# Designing a minibinder for a MerR family regulator

The target was a MerR family transcriptional regulator from Limisphaerales, possibly a single domain of the full protein. The binding site lay across helices and neighbouring loops, where hydrophobic side chains sat among arginines and histidines.

Target sequence: MTQSPCDSPLVALDGYEPGPELLHSIEAAARMTHVPRRLIALYCRHGLVAPVMDPEAGGWFFNDDGIRALRRIEHLRLMCGMNFTAIRLVLELLDEVERLQRELRFLRRR

Starting binder, a 64-residue minibinder: NNYSKKELLSLFRRRIRRVAAERAAEGDPEEAEREARVVEEFVEEFLDEGNVQGAVDILEVYLA

Folding the sequences together gives this model.
């Protein structure tokens, strides 16, 4: 009920260190999502997935959000039959819904 | 030169299919085929919308 442990300095100090988010190479992401590596690159280049660690910094890596986005793209493409434009629109709308939901929760002090 | 949508699609598909065949011979044929099909579908979509640059951009990423 209280806003509790997550806001606590004790939780922040309890061995928490901003360690590397679990990051997956493009090859690992391809294995995890069953999306061919070149399709992953295509999705990233066209802004459907935001990779971590730009090519100039040593290549593309994917955190959990990236893996989820890849799976969502493939679900929309394979199960819903969506084309590129439709997938982009849906992803943009979902991002906006999530943003608004967070804002609503914050305003309600949840 | 102004190519028709049909001519552009044919040119782009031939190049995609040649590259896909090379990649299939060097690696996983099923993966190469899936990549090529998706790229062809996206290219066709952009050409149908009159967005030739969008089709070229998709193709450039695939060929790289």
């Amino acid at each position: 009920m209280t806003q509790s442990p997550c806001d606590s300095p004790l939780v922040a100090l309890d061995g928490y260190e901003p360690g590397p988010e679990l990051l997956h190479s493009i090859e690992a992401a391809a294995r995890m999502t069953h999306v061919p590596r070149r399709l992953i690159a295509l999705y990233c280049r066209h802004g459907l997935v935001a990779p971590v660690m730009d090519p100039e910094a040593g290549g593309w890596f994917f955190n959990d959000d990236g893996i989820r986005a890849l799976r969502r793209i493939e679900h929309l493409r394979l199960m819903c039959g969506m084309n590129f434009t439709a997938i982009r629109l849906v992803l943009e709308l979902l991002d906006e819904v999530e943003r608004l939901q967070r804002e609503l929760r914050f305003l309600r002090r949840r | 030169n102004n190519y028709s949508k049909k001519e552009l699609l044919s040119l782009f598909r031939r190049r995609i299919r040649r590259v896909a065949a090379e990649r299939a011979a060097e690696g996983d044929p099923e993966e190469a085929e899936r990549e090529a099909r998706v790229v062809e579908e996206f290219v066709e979509e952009f050409l149908d919308e009159g967005n030739v640059q969008g089709a070229v951009d998709i193709l450039e990423v695939y060929l790289a």

All structures and outcomes here were computed predictions, and none was tested by experiment.

## Around target Arg38 and Leu39

With the starting design as the current lead, mutating binder arginine 23 to glutamate made predicted binding drop sharply. Arg23 had packed against target Arg38 despite their shared positive charge. An acid might have seemed a better partner, but the variant could not be placed reliably, and the contacts did not explain why.

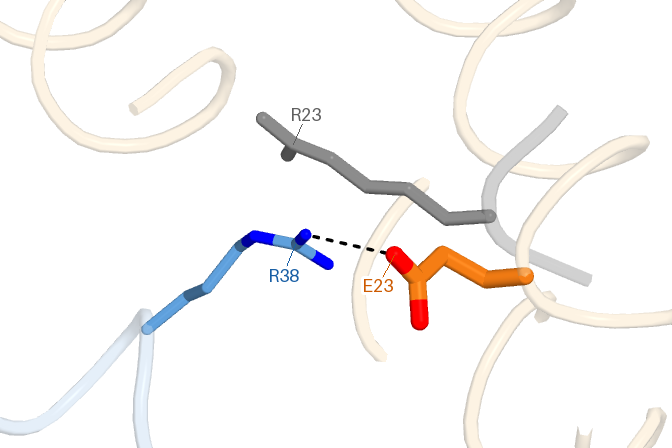
Arginine 23 to glutamate beside target Arg38, with the old side chain gray, the new one orange and target residues blue. These views use one predicted model apiece and draw its polar contacts as dashes; a bond that most other predictions lack is treated as absent in the text.

Combining glutamate 31 to phenylalanine, valine 38 to leucine and phenylalanine 46 to tyrosine strongly disfavored modelled binding. Binder Glu31 had rested on target Pro36, Val38 on target Leu39 and Arg77, and Phe46 on target Phe84. All three replacements were larger, so crowding was plausible, but no dependable pose emerged and no single mutation could be blamed.

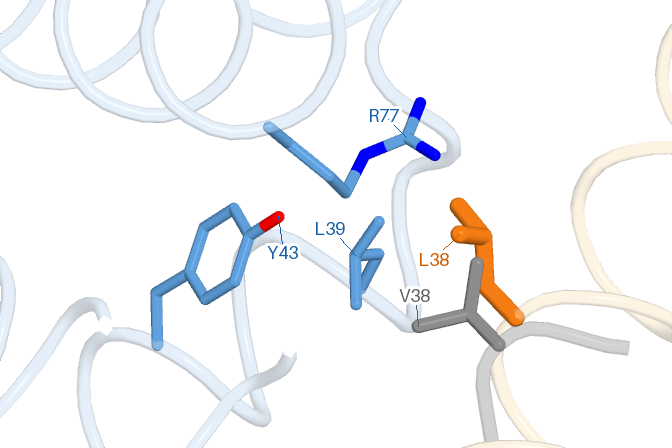
Valine 38 to leucine, with target Leu39, Tyr43 and Arg77.

## Target Asn83, Phe84 and Thr85

Changing glutamate 45 to isoleucine was predicted to hurt binding badly. Binder Glu45 had packed on target Asn83 and Phe84 and hydrogen-bonded to Asn83, Thr85 and the backbone of Phe84 and Thr85. A hydrocarbon side chain cannot make such bonds, which probably explained why the binder found no settled position.

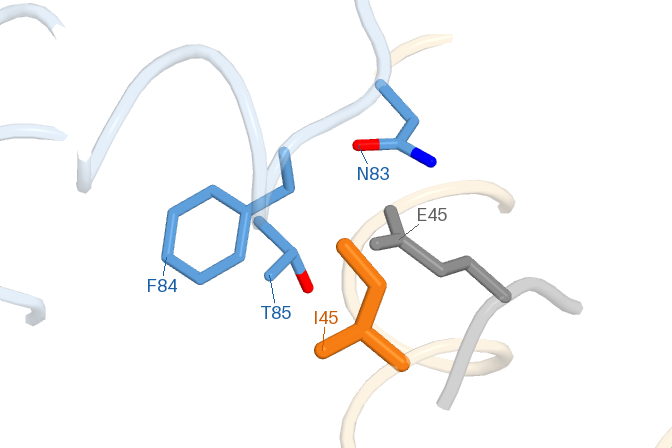
Glutamate 45 to isoleucine, with target Asn83, Phe84 and Thr85.

Glutamate 45 to leucine, compared with the current lead, was predicted to reduce affinity greatly. Leucine suits a helix better than isoleucine does, yet this complex was also uncertain. The pair of variants suggested that the missing carboxylate mattered more than the shape of its replacement.

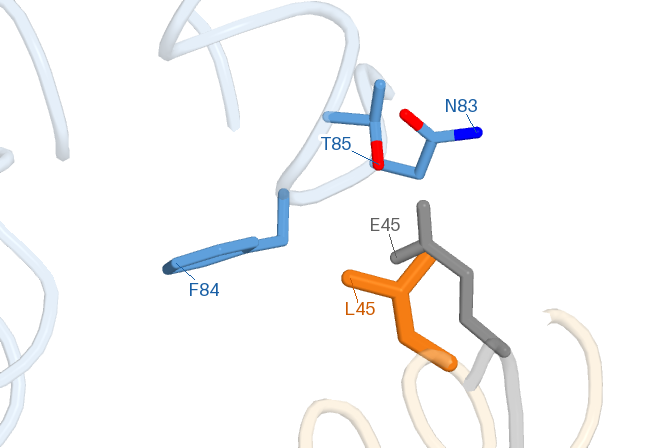
Glutamate 45 to leucine, with target Asn83, Phe84 and Thr85.

## Between target His46 and Phe84

Valine 61 to isoleucine was expected to weaken binding. Binder Val61, on the third helix, had touched target Leu42, Arg45 and His46. The variant had no trustworthy pose, so one could only infer that extra hydrophobic bulk suited this partly polar spot poorly.

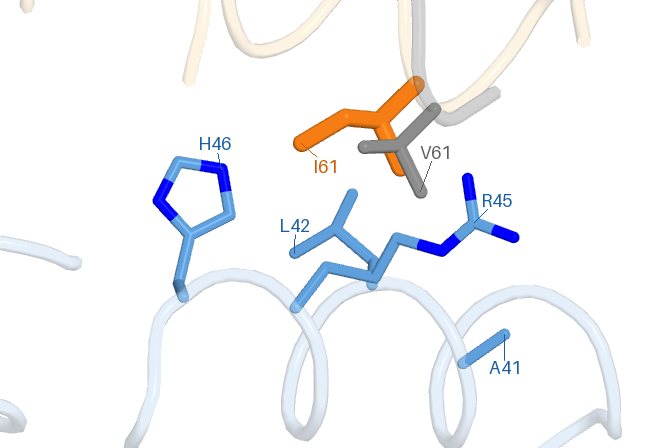
Valine 61 to isoleucine, with target Ala41, Leu42, Arg45 and His46.

With phenylalanine 46 mutated to alanine, computed binding fell steeply. The binder's ring had packed against target Phe84, and the variant's placement was unclear without it. A methyl group probably left that surface uncovered, with nothing else in this design to compensate.

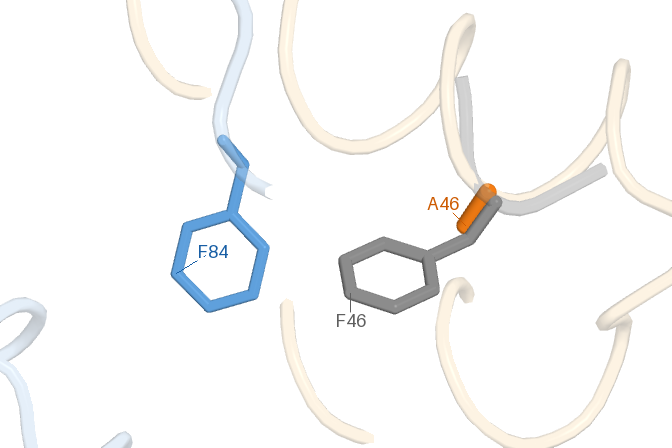
Phenylalanine 46 to alanine, with target Phe84.

Aspartate 57 to asparagine strongly favored predicted binding, and this variant became the current lead. Binder residue 57 only grazed target His46, both before and after. Elsewhere, binder Glu31 gained a hydrogen bond to the backbone of target Arg37, and binder Glu49 gained one to target Asn83. Binder Glu45 lost its bonds to Asn83 and the Phe84 backbone, and binder Phe42 lost contact with target Leu42. Removing a negative charge may have helped indirectly, but these exchanges did not clearly account for so large a gain.

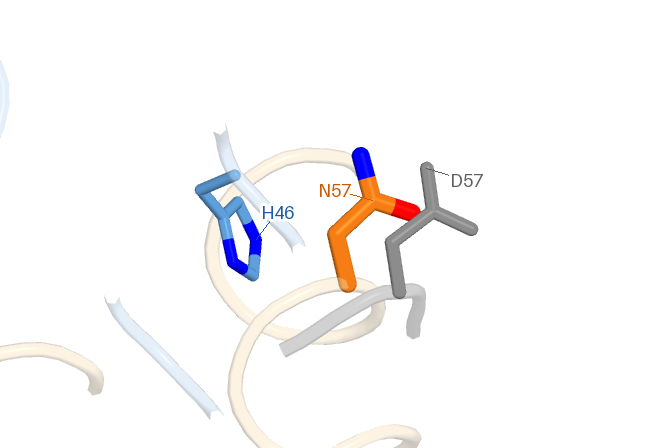
Aspartate 57 to asparagine, with target His46.

## The flanks and the aromatic centre

On the Asn57 background, the combination of arginine 23 to phenylalanine, glutamate 31 to histidine and glutamate 49 to arginine was predicted to harm binding severely. Binder Arg23 had lain against target Arg38, while Glu31 and Glu49 had made the newly gained hydrogen bonds. No convincing complex formed. Removing two acids opposite an arginine-rich site may have contributed, though the mutations were not separated.

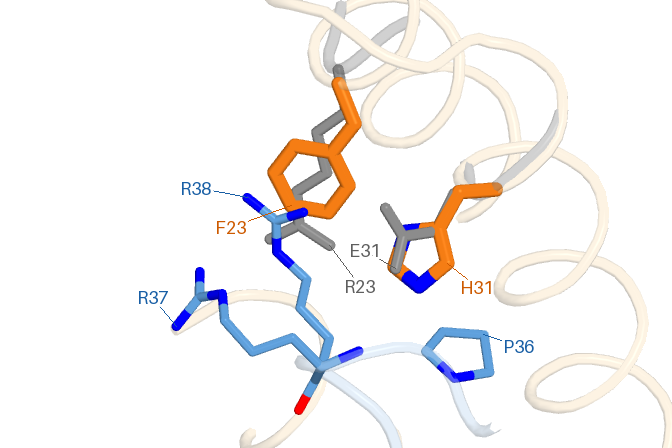
Glutamate 31 to histidine and arginine 23 to phenylalanine, overlaid on the earlier pose, with target Pro36, Arg37 and Arg38.

Phenylalanine 46 to histidine was predicted to lower affinity relative to the current lead. The new histidine packed against and hydrogen-bonded to the target's own His46 in place of Phe84, and the binder shifted. Binder Arg34 left target His34 and Pro36, packed on target Leu39 and formed a salt bridge with target Glu74, but also approached the positive target Arg77. Binder Glu31 lost its backbone bond. The new contacts apparently did not repay those given up.

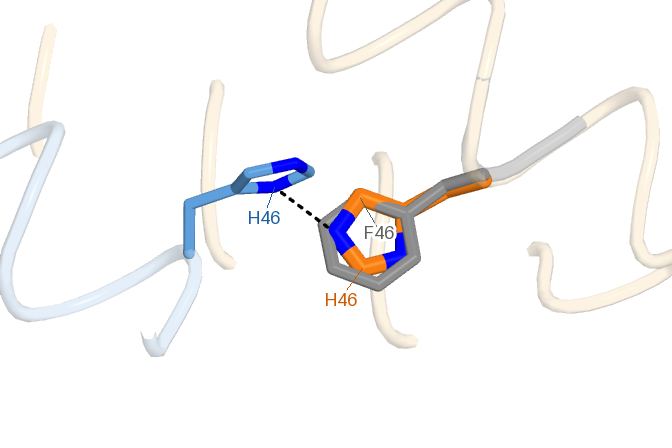
Phenylalanine 46 to histidine beside target His46, with the old binder overlaid on the new pose.

Together, phenylalanine 12 to methionine, valine 38 to glutamate and phenylalanine 42 to tryptophan were expected to weaken binding greatly. Binder Phe12 had made no lasting target contact, Val38 had packed on target Leu39 and Arg77, and Phe42 on target Tyr43, Arg77 and Phe84. The pose became unreliable. Placing a charge against Leu39 was one possible cause, but this variant alone could not establish it.

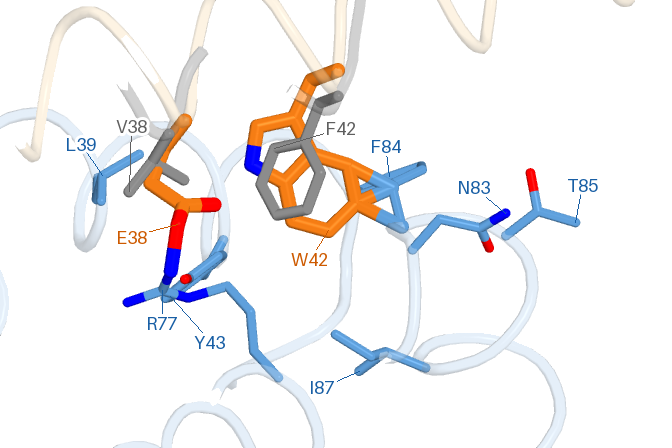
Phenylalanine 42 to tryptophan and valine 38 to glutamate, with target residues including Leu39, Tyr43, Arg77 and Phe84.

## Along the binder's second helix

Given arginine 23 to alanine, glutamate 31 to phenylalanine and glutamate 35 to aspartate, predicted binding dropped a long way. Binder Arg23 had touched target Arg38, and Glu31 had contacted target Pro36 and Arg37. Glu35 had packed on Pro36 and Arg38 and formed a salt bridge with the latter. Aspartate keeps that charge but shortens its reach, although the uncertain pose left each mutation's share unknown.

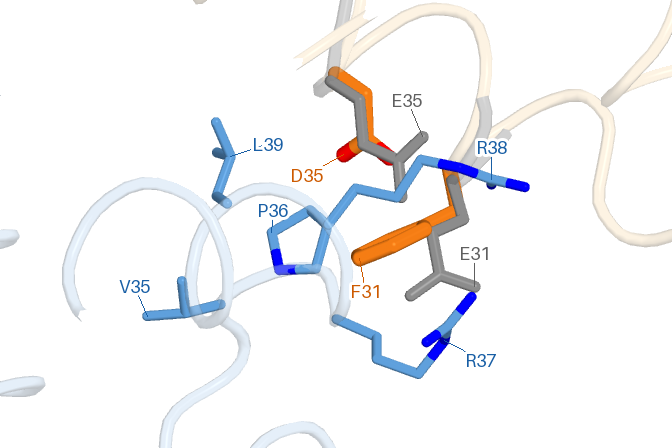
Glutamate 35 to aspartate and glutamate 31 to phenylalanine, overlaid on the earlier pose, with target Pro36, Arg37 and Arg38.

Valine 38 to glutamate by itself strongly disfavored computed binding. Pairing with target Arg77 was conceivable, but no firm docking position appeared. The valine had also covered target Leu39, and burying a carboxylate there would probably be costly. This mutation could therefore have sufficed for the earlier loss in the variant with Met12 and Trp42.

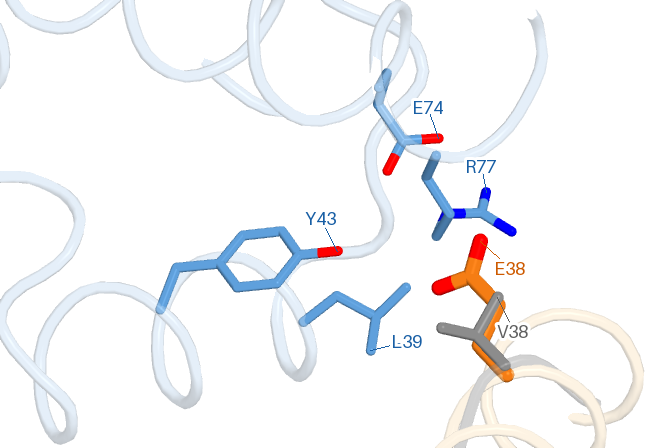
Valine 38 to glutamate, overlaid on the earlier pose, with target Leu39, Tyr43, Glu74 and Arg77.

The joint change of glutamate 35 to leucine, glutamate 41 to proline and isoleucine 58 to valine hurt modelled binding badly. The two binder glutamates had formed salt bridges with target Arg38 and Arg77, respectively, and Ile58 had packed on target Leu42, His46 and Phe84. Losing both acids, or distorting the helix with proline, could have explained the lack of a clear pose.

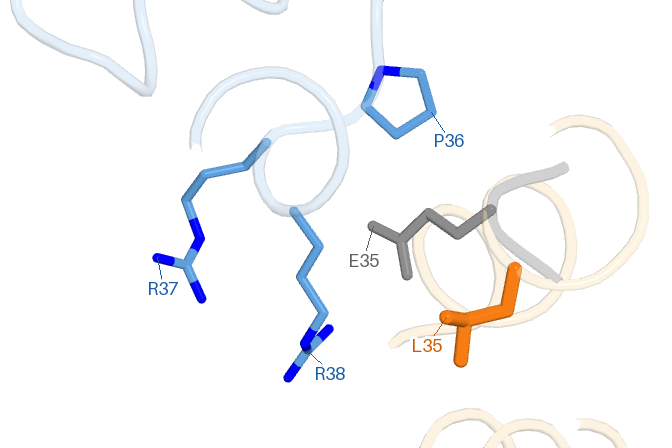
Glutamate 35 to leucine, overlaid on the earlier pose, with target Pro36, Arg37 and Arg38.

## The surface around target Leu42 and Tyr43

Arginine 34 to alanine, phenylalanine 42 to tyrosine and isoleucine 58 to serine were together predicted to reduce affinity sharply. Binder Arg34 had bonded to the backbone of target His34 and packed on target Pro36, while Phe42 and Ile58 had supplied central hydrophobic contacts. The complex could not be modelled with confidence. Lost packing and two added hydroxyls were plausible causes, though neither was isolated.

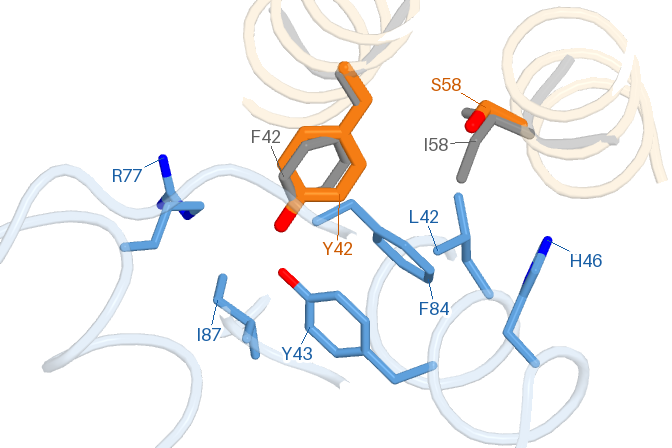
Phenylalanine 42 to tyrosine and isoleucine 58 to serine, overlaid on the earlier pose, with target Leu42, Tyr43, His46 and Phe84.

Combining phenylalanine 42 to tryptophan, phenylalanine 46 to histidine and valine 61 to aspartate was expected to strengthen binding, and this variant became the current lead. Binder Trp42 kept target Tyr43 and Phe84, left Arg77 and added Leu42, His46 and Leu48. Binder Asp61 gave up target Leu42 but formed a salt bridge with target Arg45 and a hydrogen bond to target His46. The binder's His46 made no persistent contact.

Binder Val38 and Glu45 picked up contacts with target Phe84, while Glu31 and Glu49 lost their bonds to target Arg37 and Asn83, and Ile58 left target Leu42. Since histidine alone had been unfavorable, the broader ring and new charge pair may have compensated for it, but none of the three could be credited individually.

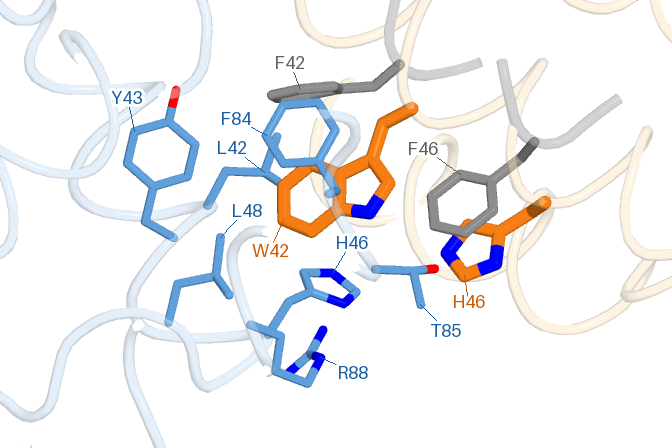
Phenylalanine 42 to tryptophan and phenylalanine 46 to histidine, with target Leu42, Tyr43, His46, Leu48 and Phe84.

On this new background, valine 38 to glutamate made predicted binding fall sharply. Binder Val38 had now been touching target Phe84 as well as Leu39 and Arg77. Again no credible pose was found, consistent with a charge being unwelcome among these hydrophobic neighbours.

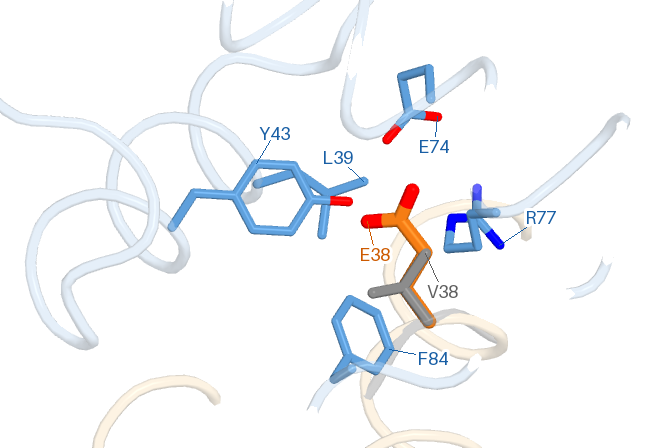
Valine 38 to glutamate, overlaid on the earlier pose, with target Leu39, Tyr43, Glu74, Arg77 and Phe84.

## What the target wanted

The best design carried Trp42, His46, Asn57 and Asp61. It had a confidently modelled interface and was predicted to bind far better than the start.

Final binder: NNYSKKELLSLFRRRIRRVAAERAAEGDPEEAEREARVVEEWVEEHLDEGNVQGAVNILEDYLA

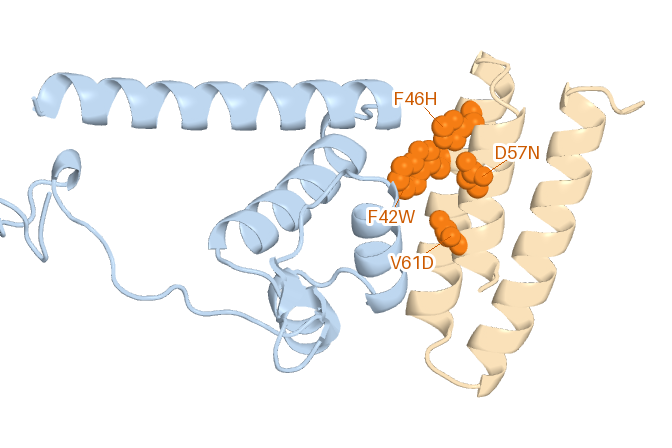
The final complex, with the target pale blue, the binder pale orange and the mutated side chains as orange spheres.

The predictions favored a hydrophobic centre ringed by polar contacts. At the centre, a small nonpolar side chain at binder position 38 covered target Leu39, and a large aromatic at 42 spanned target Leu42, Tyr43, Leu48 and Phe84. Around them, binder Glu45 hydrogen-bonded to target Thr85 and the Phe84 backbone, and neutral asparagine was preferred to aspartate at 57. Binder Glu35, Glu41 and Asp61 paired with target Arg38, Arg77 and Arg45, although the value of each pair was never isolated.

The predictions argued against glutamate at binder positions 23 or 38, aliphatic side chains at 45 and isoleucine at 61. They also disfavored replacing binder Phe46 on its own, since histidine there was part of an improvement only alongside Trp42 and Asp61.